Mutating a minibinder against Clostridium neonatale DnaJ

The target is the molecular chaperone DnaJ from Clostridium neonatale.

Target sequence: MFCSVKKYNTKDDIVYRFYLCERKRDKETGKIKCSDKLIISIPYDYMIDTHMLKAIRRAITRKCKEKGFDKDIYNDIVYDKFTNIRYDLLDLERKKQQEEAERRYKEEYQYQEYFNSFCSGNTTTNYTEEEKGYLKKIYRAAAAKLHPDIIKDDGAGMQFLNKLKEEWSI

Starting binder sequence: MGRMTEEQLEAYLDEFEELGIDSDELYILLDAAEDYGDTPVGRRYYRRFLRLLERLRREAERRRAAR

Modelled complex:
């Protein structure tokens, strides 16, 4: 006798059904027949919930007894299968989390390279001649207002504006 | 929120079995709630138990109405 598990997808849930299975040779046909008895159905969320382990073990024991399998060997067969499936599910979750972390790291690296290129003043400026004209007007208007004689800021504003002018390639 | 009596729960479980409604999740949630008692974890499991029970009661009413 062994435990078999079937995964069922519903609209709302993923459910794992645990069966105790016997294989017997049919004397009439000579073929092997499986006799599958459903013991318990456990949702995915319960399979991976660490706080439910004791409750699940007791539920397996209770369901085995109700189905006529009132021996520790049956409880252990079903619980061992549950444990193996649970470990597989937890391992799959770990791998998904690792892949997501690697993807985020790669995206962060690509963003950092873009930002570093931008901040170094190496702009791939594709400003049209019309856009450059607007930027020159903006520069001149700002320079008139940021002149050190007007705002008395020791020239810091004008220095910053001149840095922008260079980054714009105007 | 008052706890459900054992007699009330048994009545619902009998009805669910008659109608072919799977109640394994209810047993697991209740057992988990009892394991943790009156703690934040235990109260959360008990609330989940009550919500599932209400969902299954509504399913039971639909199946009775379909007879």
């Amino acid at each position: 006798m062994f435990c078999s598990v079937k995964k069922y997808n519903t609209k709302d849930d993923i459910v794992y059904r645990f069966y105790l299975c016997e294989r017997k040779r049919d004397k009439e046909t000579g073929k092997i027949k499986c006799s599958d008895k459903l013991i318990i159905s456990i949702p995915y969320d319960y399979m991976i919930d660490t706080h439910m382990l004791k409750a699940i073990r007791r539920a397996i024991t209770r369901k085995c007894k109700e189905k006529g399998f009132d021996k520790d060997i049956y409880n252990d067969i079903v619980y061992d299968k549950f444990t193996n499936i649970r470990y597989d599910l937890l391992d799959l979750e770990r791998k998904k989390q690792q892949e997501e972390a690697e993807r985020r790291y790669k995206e962060e690296y690509q963003y950092q390279e873009y930002f570093n290129s931008f901040c170094s003043g190496n702009t791939t400026t594709n400003y049209t001649e019309e856009e450059k004209g607007y930027l020159k007007k903006i520069y001149r208007a700002a320079a008139a207002k940021l002149h050190p004689d007007i705002i008395k800021d020791d020239g810091a504003g004008m220095q910053f504006l001149n840095k922008l002018k260079e980054e714009w390639s105007i | 929120m008052g706890r459900m009596t054992e007699e009330q729960l048994e009545a619902y479980l009998d009805e669910f079995e008659e109608l072919g409604i799977d109640s394994d999740e209810l047993y697991i949630l209740l057992d988990a709630a009892e394991d943790y008692g009156d703690t934040p974890v235990g109260r959360r499991y008990y609330r989940r138990f009550l919500r599932l029970l209400e969902r299954l009661r509504r399913e039971a009413e639909r199946r009775r109405a379909a007879r």

Every structure and every effect described here is computed by a predictive model, not measured.

The first variant carries A32L in binder helix 2, where the alanine grazes target M52 and A55. Placed in the starting sequence, it shifts predicted binding very unfavorably. No reliable bound arrangement emerges, which suggests too little room for leucine. The starting design remains the parent sequence, the best so far and the basis for the next variant.

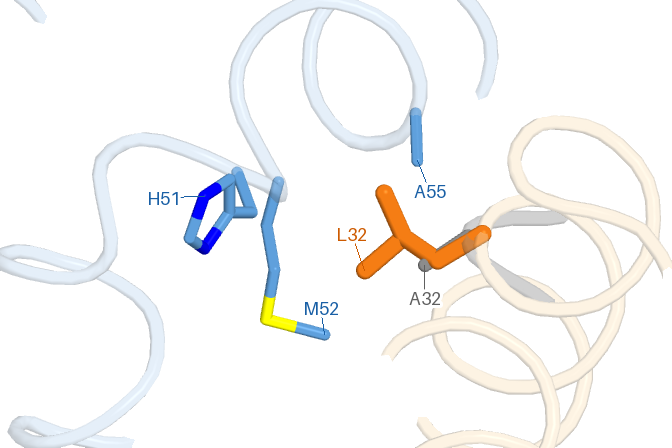
A32L, laid onto the parent's pose near target H51, M52 and A55, with the old side chain gray, the new one orange and target residues blue. Only one of the repeated predictions is pictured each time, with dashes for its possible hydrogen bonds; only those that persist from model to model count as bonds in the text.

D35T replaces a helix 2 aspartate that forms a salt bridge with target R58. The D35T form is predicted to perform on a par with the parent sequence and is not kept. Threonine hydrogen bonds to R58, which may compensate for the missing charge, while binder D31 loses its salt bridge to target R62.

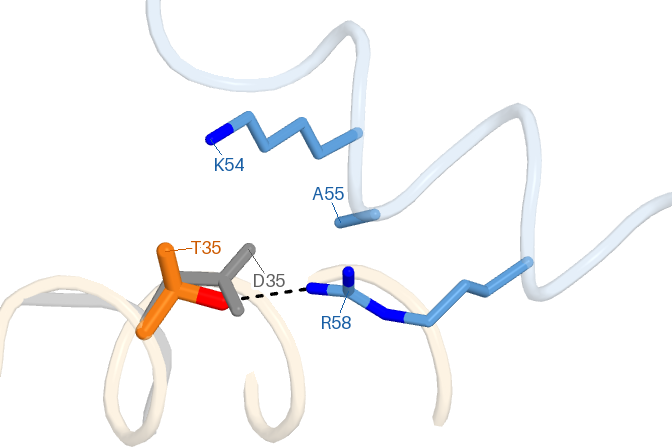
D35T beside target K54, A55 and R58.

V41L lengthens a helix 3 side chain that has no consistent contact with the target. With this mutation, predicted binding improves. Leucine rests against target H51, so its extra carbon probably closes a gap that valine leaves open. V41L enters the parent sequence.

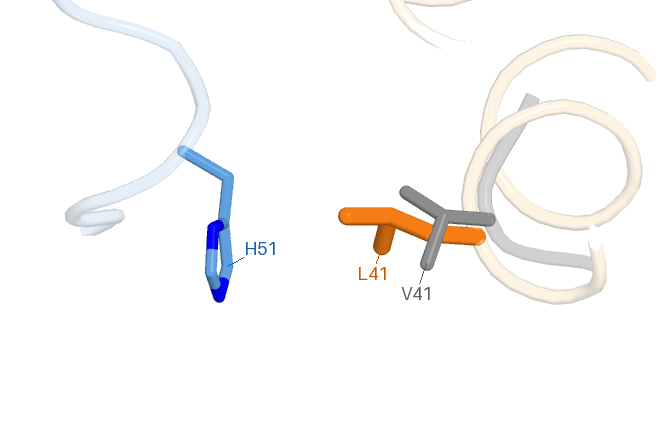
V41L beside target H51.

D35L puts a hydrocarbon side chain in place of the aspartate paired with target R58. Under this variant, interaction with the target is expected to be disfavored, and D35 stays. Leucine lies against target K54, but the salt bridge is gone, and binder D24, I28 and A32 each lose a packing contact, despite gains at D22 and L29. Since threonine is tolerated, R58 seems to need a polar partner here, though not necessarily a charged one.

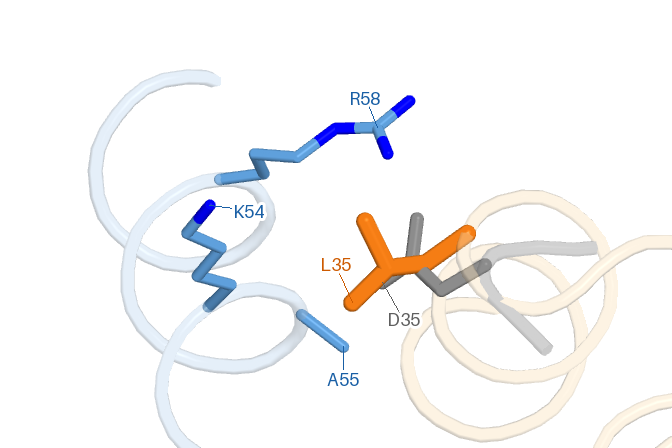
D35L beside target K54, A55 and R58.

Y45M changes a helix 3 tyrosine that hydrogen bonds to target D49 and packs against D49, H51 and M52. Per the model, binding moves neither up nor down, and the parent sequence keeps tyrosine. Methionine still covers H51 and M52, suggesting that this packing matters more than the hydrogen bond. Contacts also change elsewhere, including a new salt bridge from binder R55 to target D13.

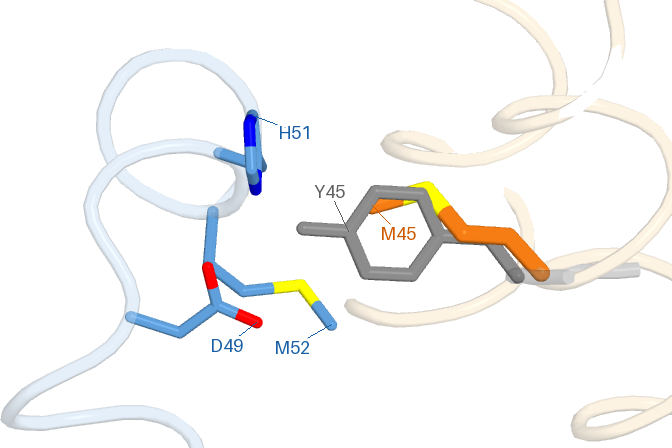
Y45M beside target D49, H51 and M52.

The next variant combines E25A, L29A and the reversion L41V. In helix 2, E25 touches target P43 and Y46 and L29 touches Y46, while L41 in helix 3 meets target H51. With all three mutations, predicted affinity stays put, and none is adopted. Binder A25 retains the packing and hydrogen bonds to Y46 through its backbone, A29 brushes target Y46 and M52, and V41 reaches H51 in this structure. Because leucine was preferable at position 41, the alanines may be offsetting a cost of the reversion.

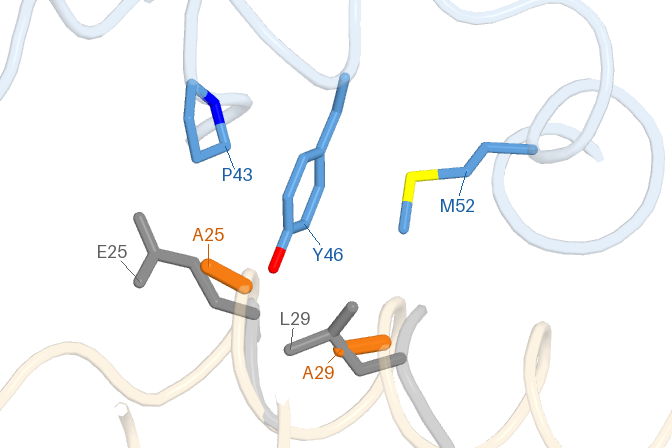
E25A and L29A beside target P43, Y46 and M52.

L29F introduces an aromatic ring where the binder's leucine leans on target Y46. In the parent sequence, it shifts computed binding sharply for the worse and is dropped. The binder can no longer be placed with confidence, plausibly because the rigid ring crowds target Y46 and M52.

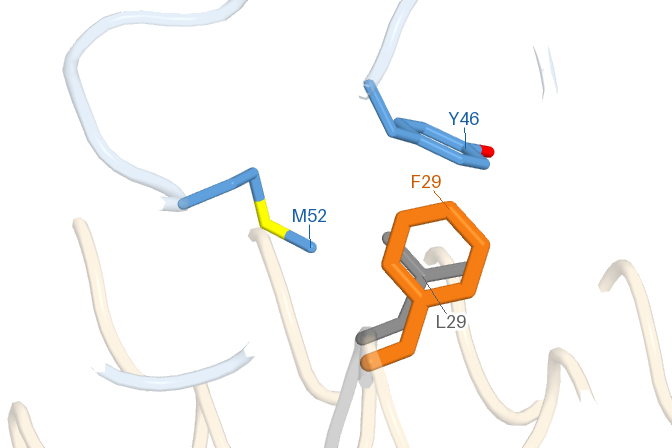
L29F beside target Y46 and M52.

A32H alters the binder alanine that now sits against target M52. The A32H form is predicted to perform far worse than the parent sequence and is discarded. The model finds no dependable complex. Histidine and leucine differ in polarity but both are much larger than alanine, so size is the likely problem.

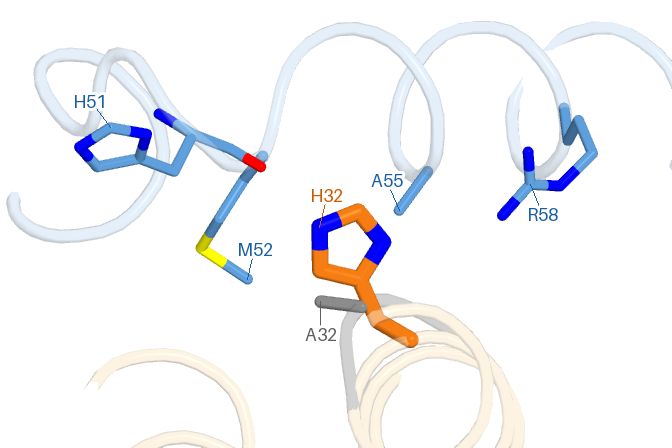
A32H, laid onto the parent's pose near target H51, M52, A55 and R58.

Y45R exchanges the binder tyrosine lying across target D49, H51 and M52 for arginine. Here predicted binding suffers severely, and Y45 stays. Although arginine could in principle pair with D49, no trustworthy arrangement results. Its strongly hydrated, charged tip probably suits the H51 and M52 surface less well than tyrosine or methionine does.

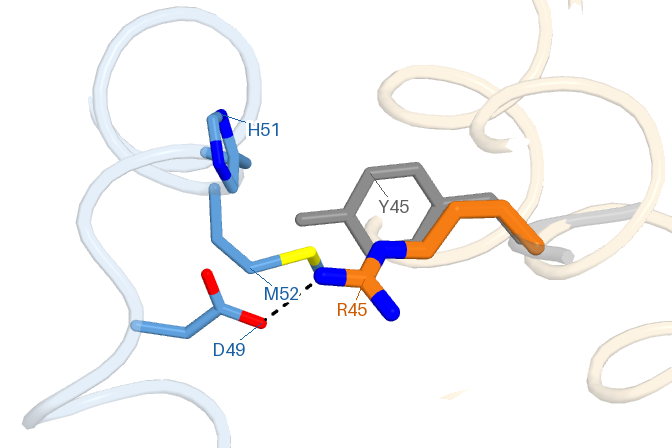
Y45R beside target D49, H51 and M52.

D24R, Y36L and Y45H are made together. Binder D24, in helix 2, packs against target I40 and K63 and forms a salt bridge with the latter. Binder Y36 touches target H51 and hydrogen bonds to its backbone, and Y45 spans target D49, H51 and M52. Under this variant, interaction is expected to be strongly disfavored, and the set is rejected. The complex is too uncertain for contacts to be read. Placing a positive charge beside K63 is a plausible cause, but the loss cannot be assigned to any one mutation.

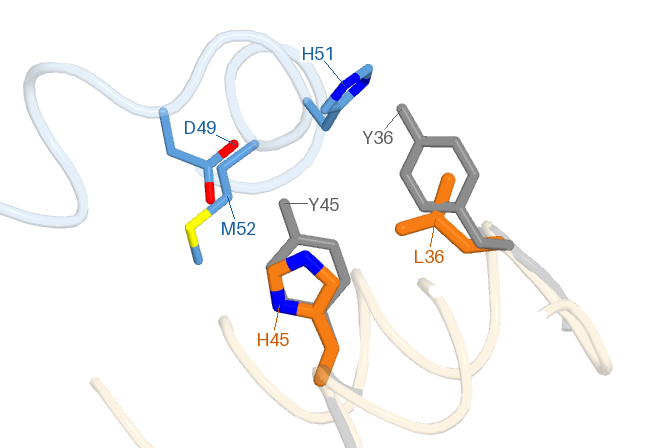
Y45H and Y36L, laid onto the parent's pose near target D49, H51 and M52.

L41T puts a short, polar residue in place of the binder leucine touching target H51. Per the model, binding moves downward, so leucine is retained. Threonine makes no lasting contact with the target. It resembles valine in shape, which supports the idea that this position needs length to reach H51 reliably.

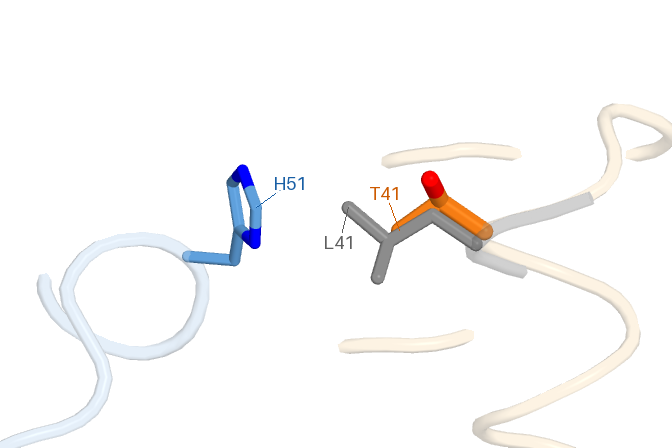
L41T beside target H51.

L29A, now on its own, trims the binder leucine that contacts target Y46. With this mutation, affinity is predicted to increase. Alanine only skims target Y46 and M52, but binder D22 gains a hydrogen bond to target S41, and the backbone of binder E25 gains one to Y46. Binder R48 switches its salt bridge from target D49 to D45, and binder D24 loses its packing against target K63. Taken with L29F, this suggests that less bulk lets helix 2 seat better. L29A joins the parent sequence.

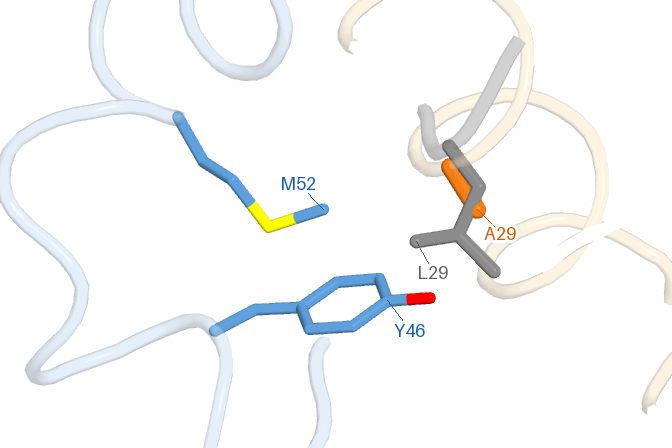
L29A beside target Y46 and M52.

E18A removes a charge from binder helix 1, at a position with no stable target contact. Placed in the parent sequence, it leaves modelled binding where it was and is not carried forward. Alanine makes no contact either, as befits a position outside the interface.

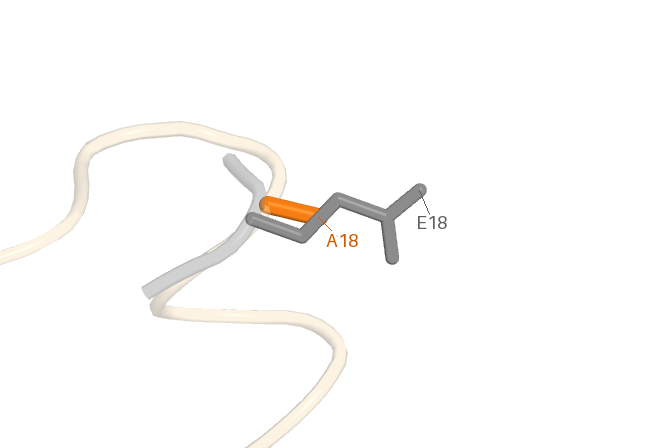
E18A, with no target residue close enough to draw.

E6K reverses the charge of another helix 1 glutamate that does not engage the target. The E6K form is predicted to perform better than the parent sequence and takes its place. Lysine also stays clear of the target, so the contacts do not explain the gain.

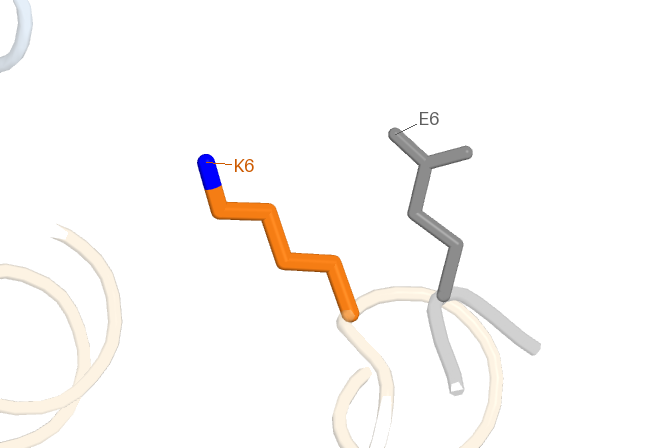
E6K, with no target residue close enough to draw.

Y45H is next made alone, replacing the binder tyrosine that hydrogen bonds to target D49 and covers H51 and M52. Predicted binding suffers greatly, and the mutation is set aside. Histidine keeps only the M52 contact. Binder I28 also loses M52, and binder R48 leaves target D45 and Y46 for D49. Methionine is tolerated without the hydrogen bond, so the likelier trouble is that the smaller, more polar ring covers this patch poorly. Y45H could by itself account for the loss seen when it accompanied D24R and Y36L.

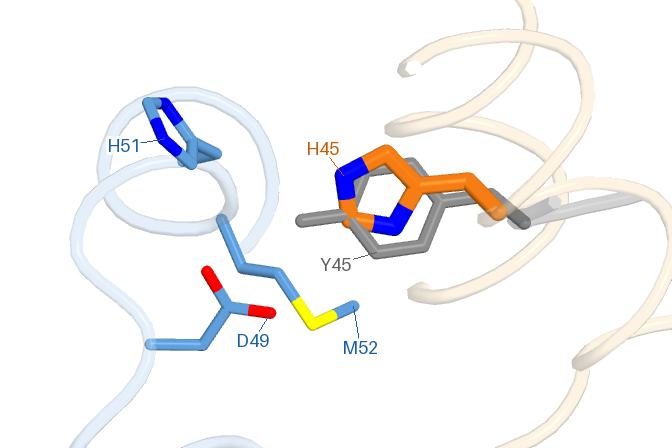
Y45H beside target D49, H51 and M52.

D22L changes the loop residue just before binder helix 2, which hydrogen bonds to S41 on a target strand. Under this variant, interaction is expected to be heavily disfavored, and D22 stays. The leucine side chain cannot form that bond and finds no other steady partner, although binder D24 regains its packing against target K63. The aspartate probably helps anchor this end of the helix.

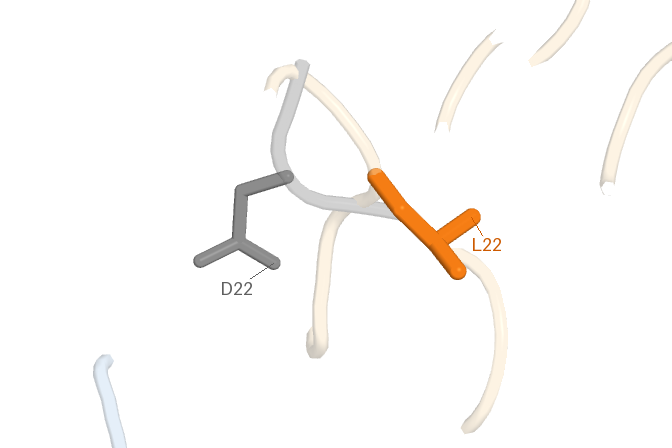
D22L, with the parent binder laid onto the new pose and no target residue close enough to draw.

Another variant combines Q8E, E25A and L26A. Binder Q8 in helix 1 and L26 in helix 2 have no regular target contacts. Binder E25 packs against target P43 and Y46, hydrogen bonds to Y46 through its backbone, and lies near the like charge of target D13. Per the model, binding moves upward, and all three mutations enter the parent sequence. A25 preserves the packing and the backbone bond, E8 and A26 make no contacts, and binder I28 loses its contact with target M52. Relief of repulsion from D13 is a reasonable explanation, but this variant does not isolate it.

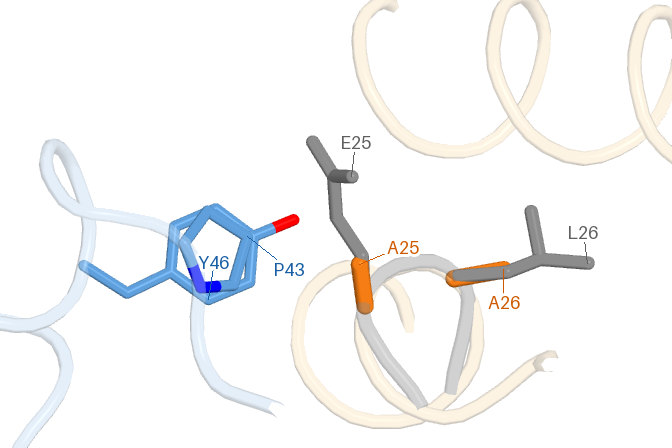
E25A and L26A with target P43 and Y46.

Y36L by itself replaces the helix 2 tyrosine that rests on target H51 and hydrogen bonds to its backbone. In this case affinity is expected to stay put, and the parent sequence keeps Y36. Leucine makes no persistent target contact, and binder E17 comes near the like charge of target E66. The tyrosine's contacts appear dispensable, perhaps because binder L41 and Y45 still cover H51.

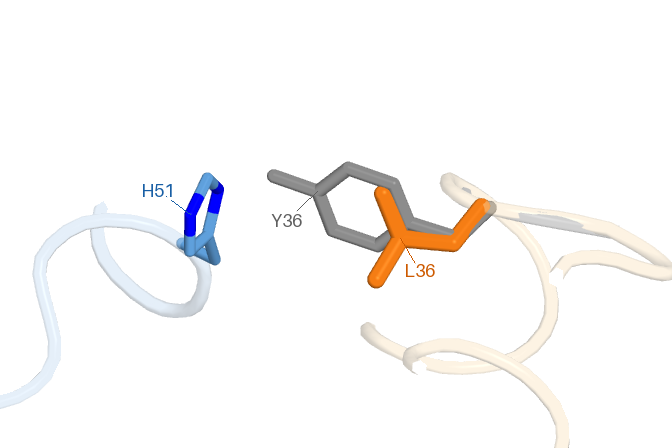
Y36L beside target H51.

A32E places a glutamate where the binder's alanine meets target M52. In the parent sequence, it shifts predicted binding very unfavorably and is rejected. Glutamate touches target H51, M52 and A55, but binder Y36 loses its hydrogen bond to the H51 backbone. More contacts need not mean a better fit: like leucine and histidine, glutamate is probably too large here, and burying its charge may add to the cost.

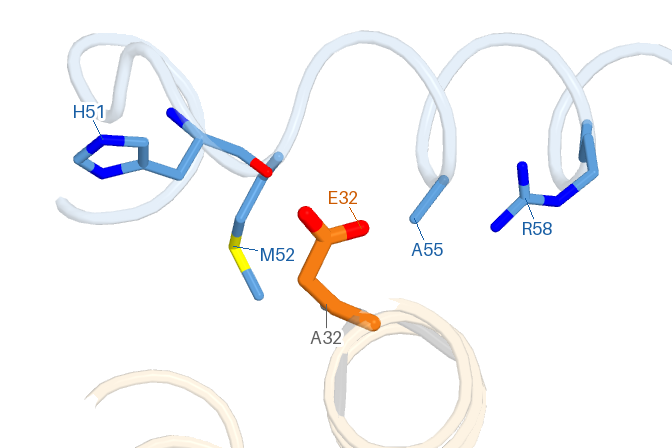
A32E beside target H51, M52, A55 and R58.

The best design overall carries E6K, Q8E, E25A, L26A, L29A and V41L. It is predicted to bind far better than the starting design, and its interface is modelled with confidence.

Final binder sequence: MGRMTKEELEAYLDEFEELGIDSDAAYIALDAAEDYGDTPLGRRYYRRFLRLLERLRREAERRRAAR

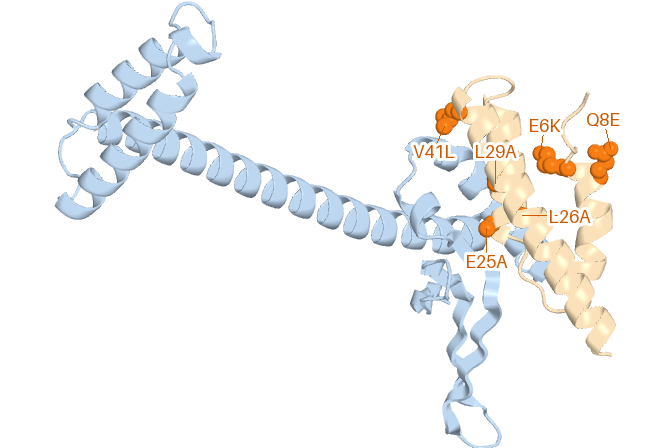
The whole final complex, with the target pale blue, the binder pale orange and the side chains that differ from the start as orange spheres.

Against this target, the predictions favor a binder whose helices 2 and 3 fit closely over target Y46, H51 and M52. On helix 2, that means alanine at positions 29 and 32, beside I28, which packs against target Y46 and A59. Alanine also suits position 25, near target D13, although it was only tested alongside other mutations. Helix 3 calls for longer, largely nonpolar side chains: leucine at 41 to reach H51, and tyrosine or methionine at 45 to cover H51 and M52.

Around this center, the predictions favor polar partners, namely aspartate at binder position 22 for target S41, and aspartate or threonine at 35 for target R58. The final model also pairs binder D24, D31, R48 and R55 with target K63, R58, D45 and D12, respectively, though none of these binder residues was mutated alone. Binder positions 18 and 36 tolerate the substitutions tried, and lysine at 6 is favored for no evident reason. The changes to avoid are added bulk at 29 or 32, arginine or histidine at 45, a short side chain at 41, and leucine in place of the polar residues at 22 and 35.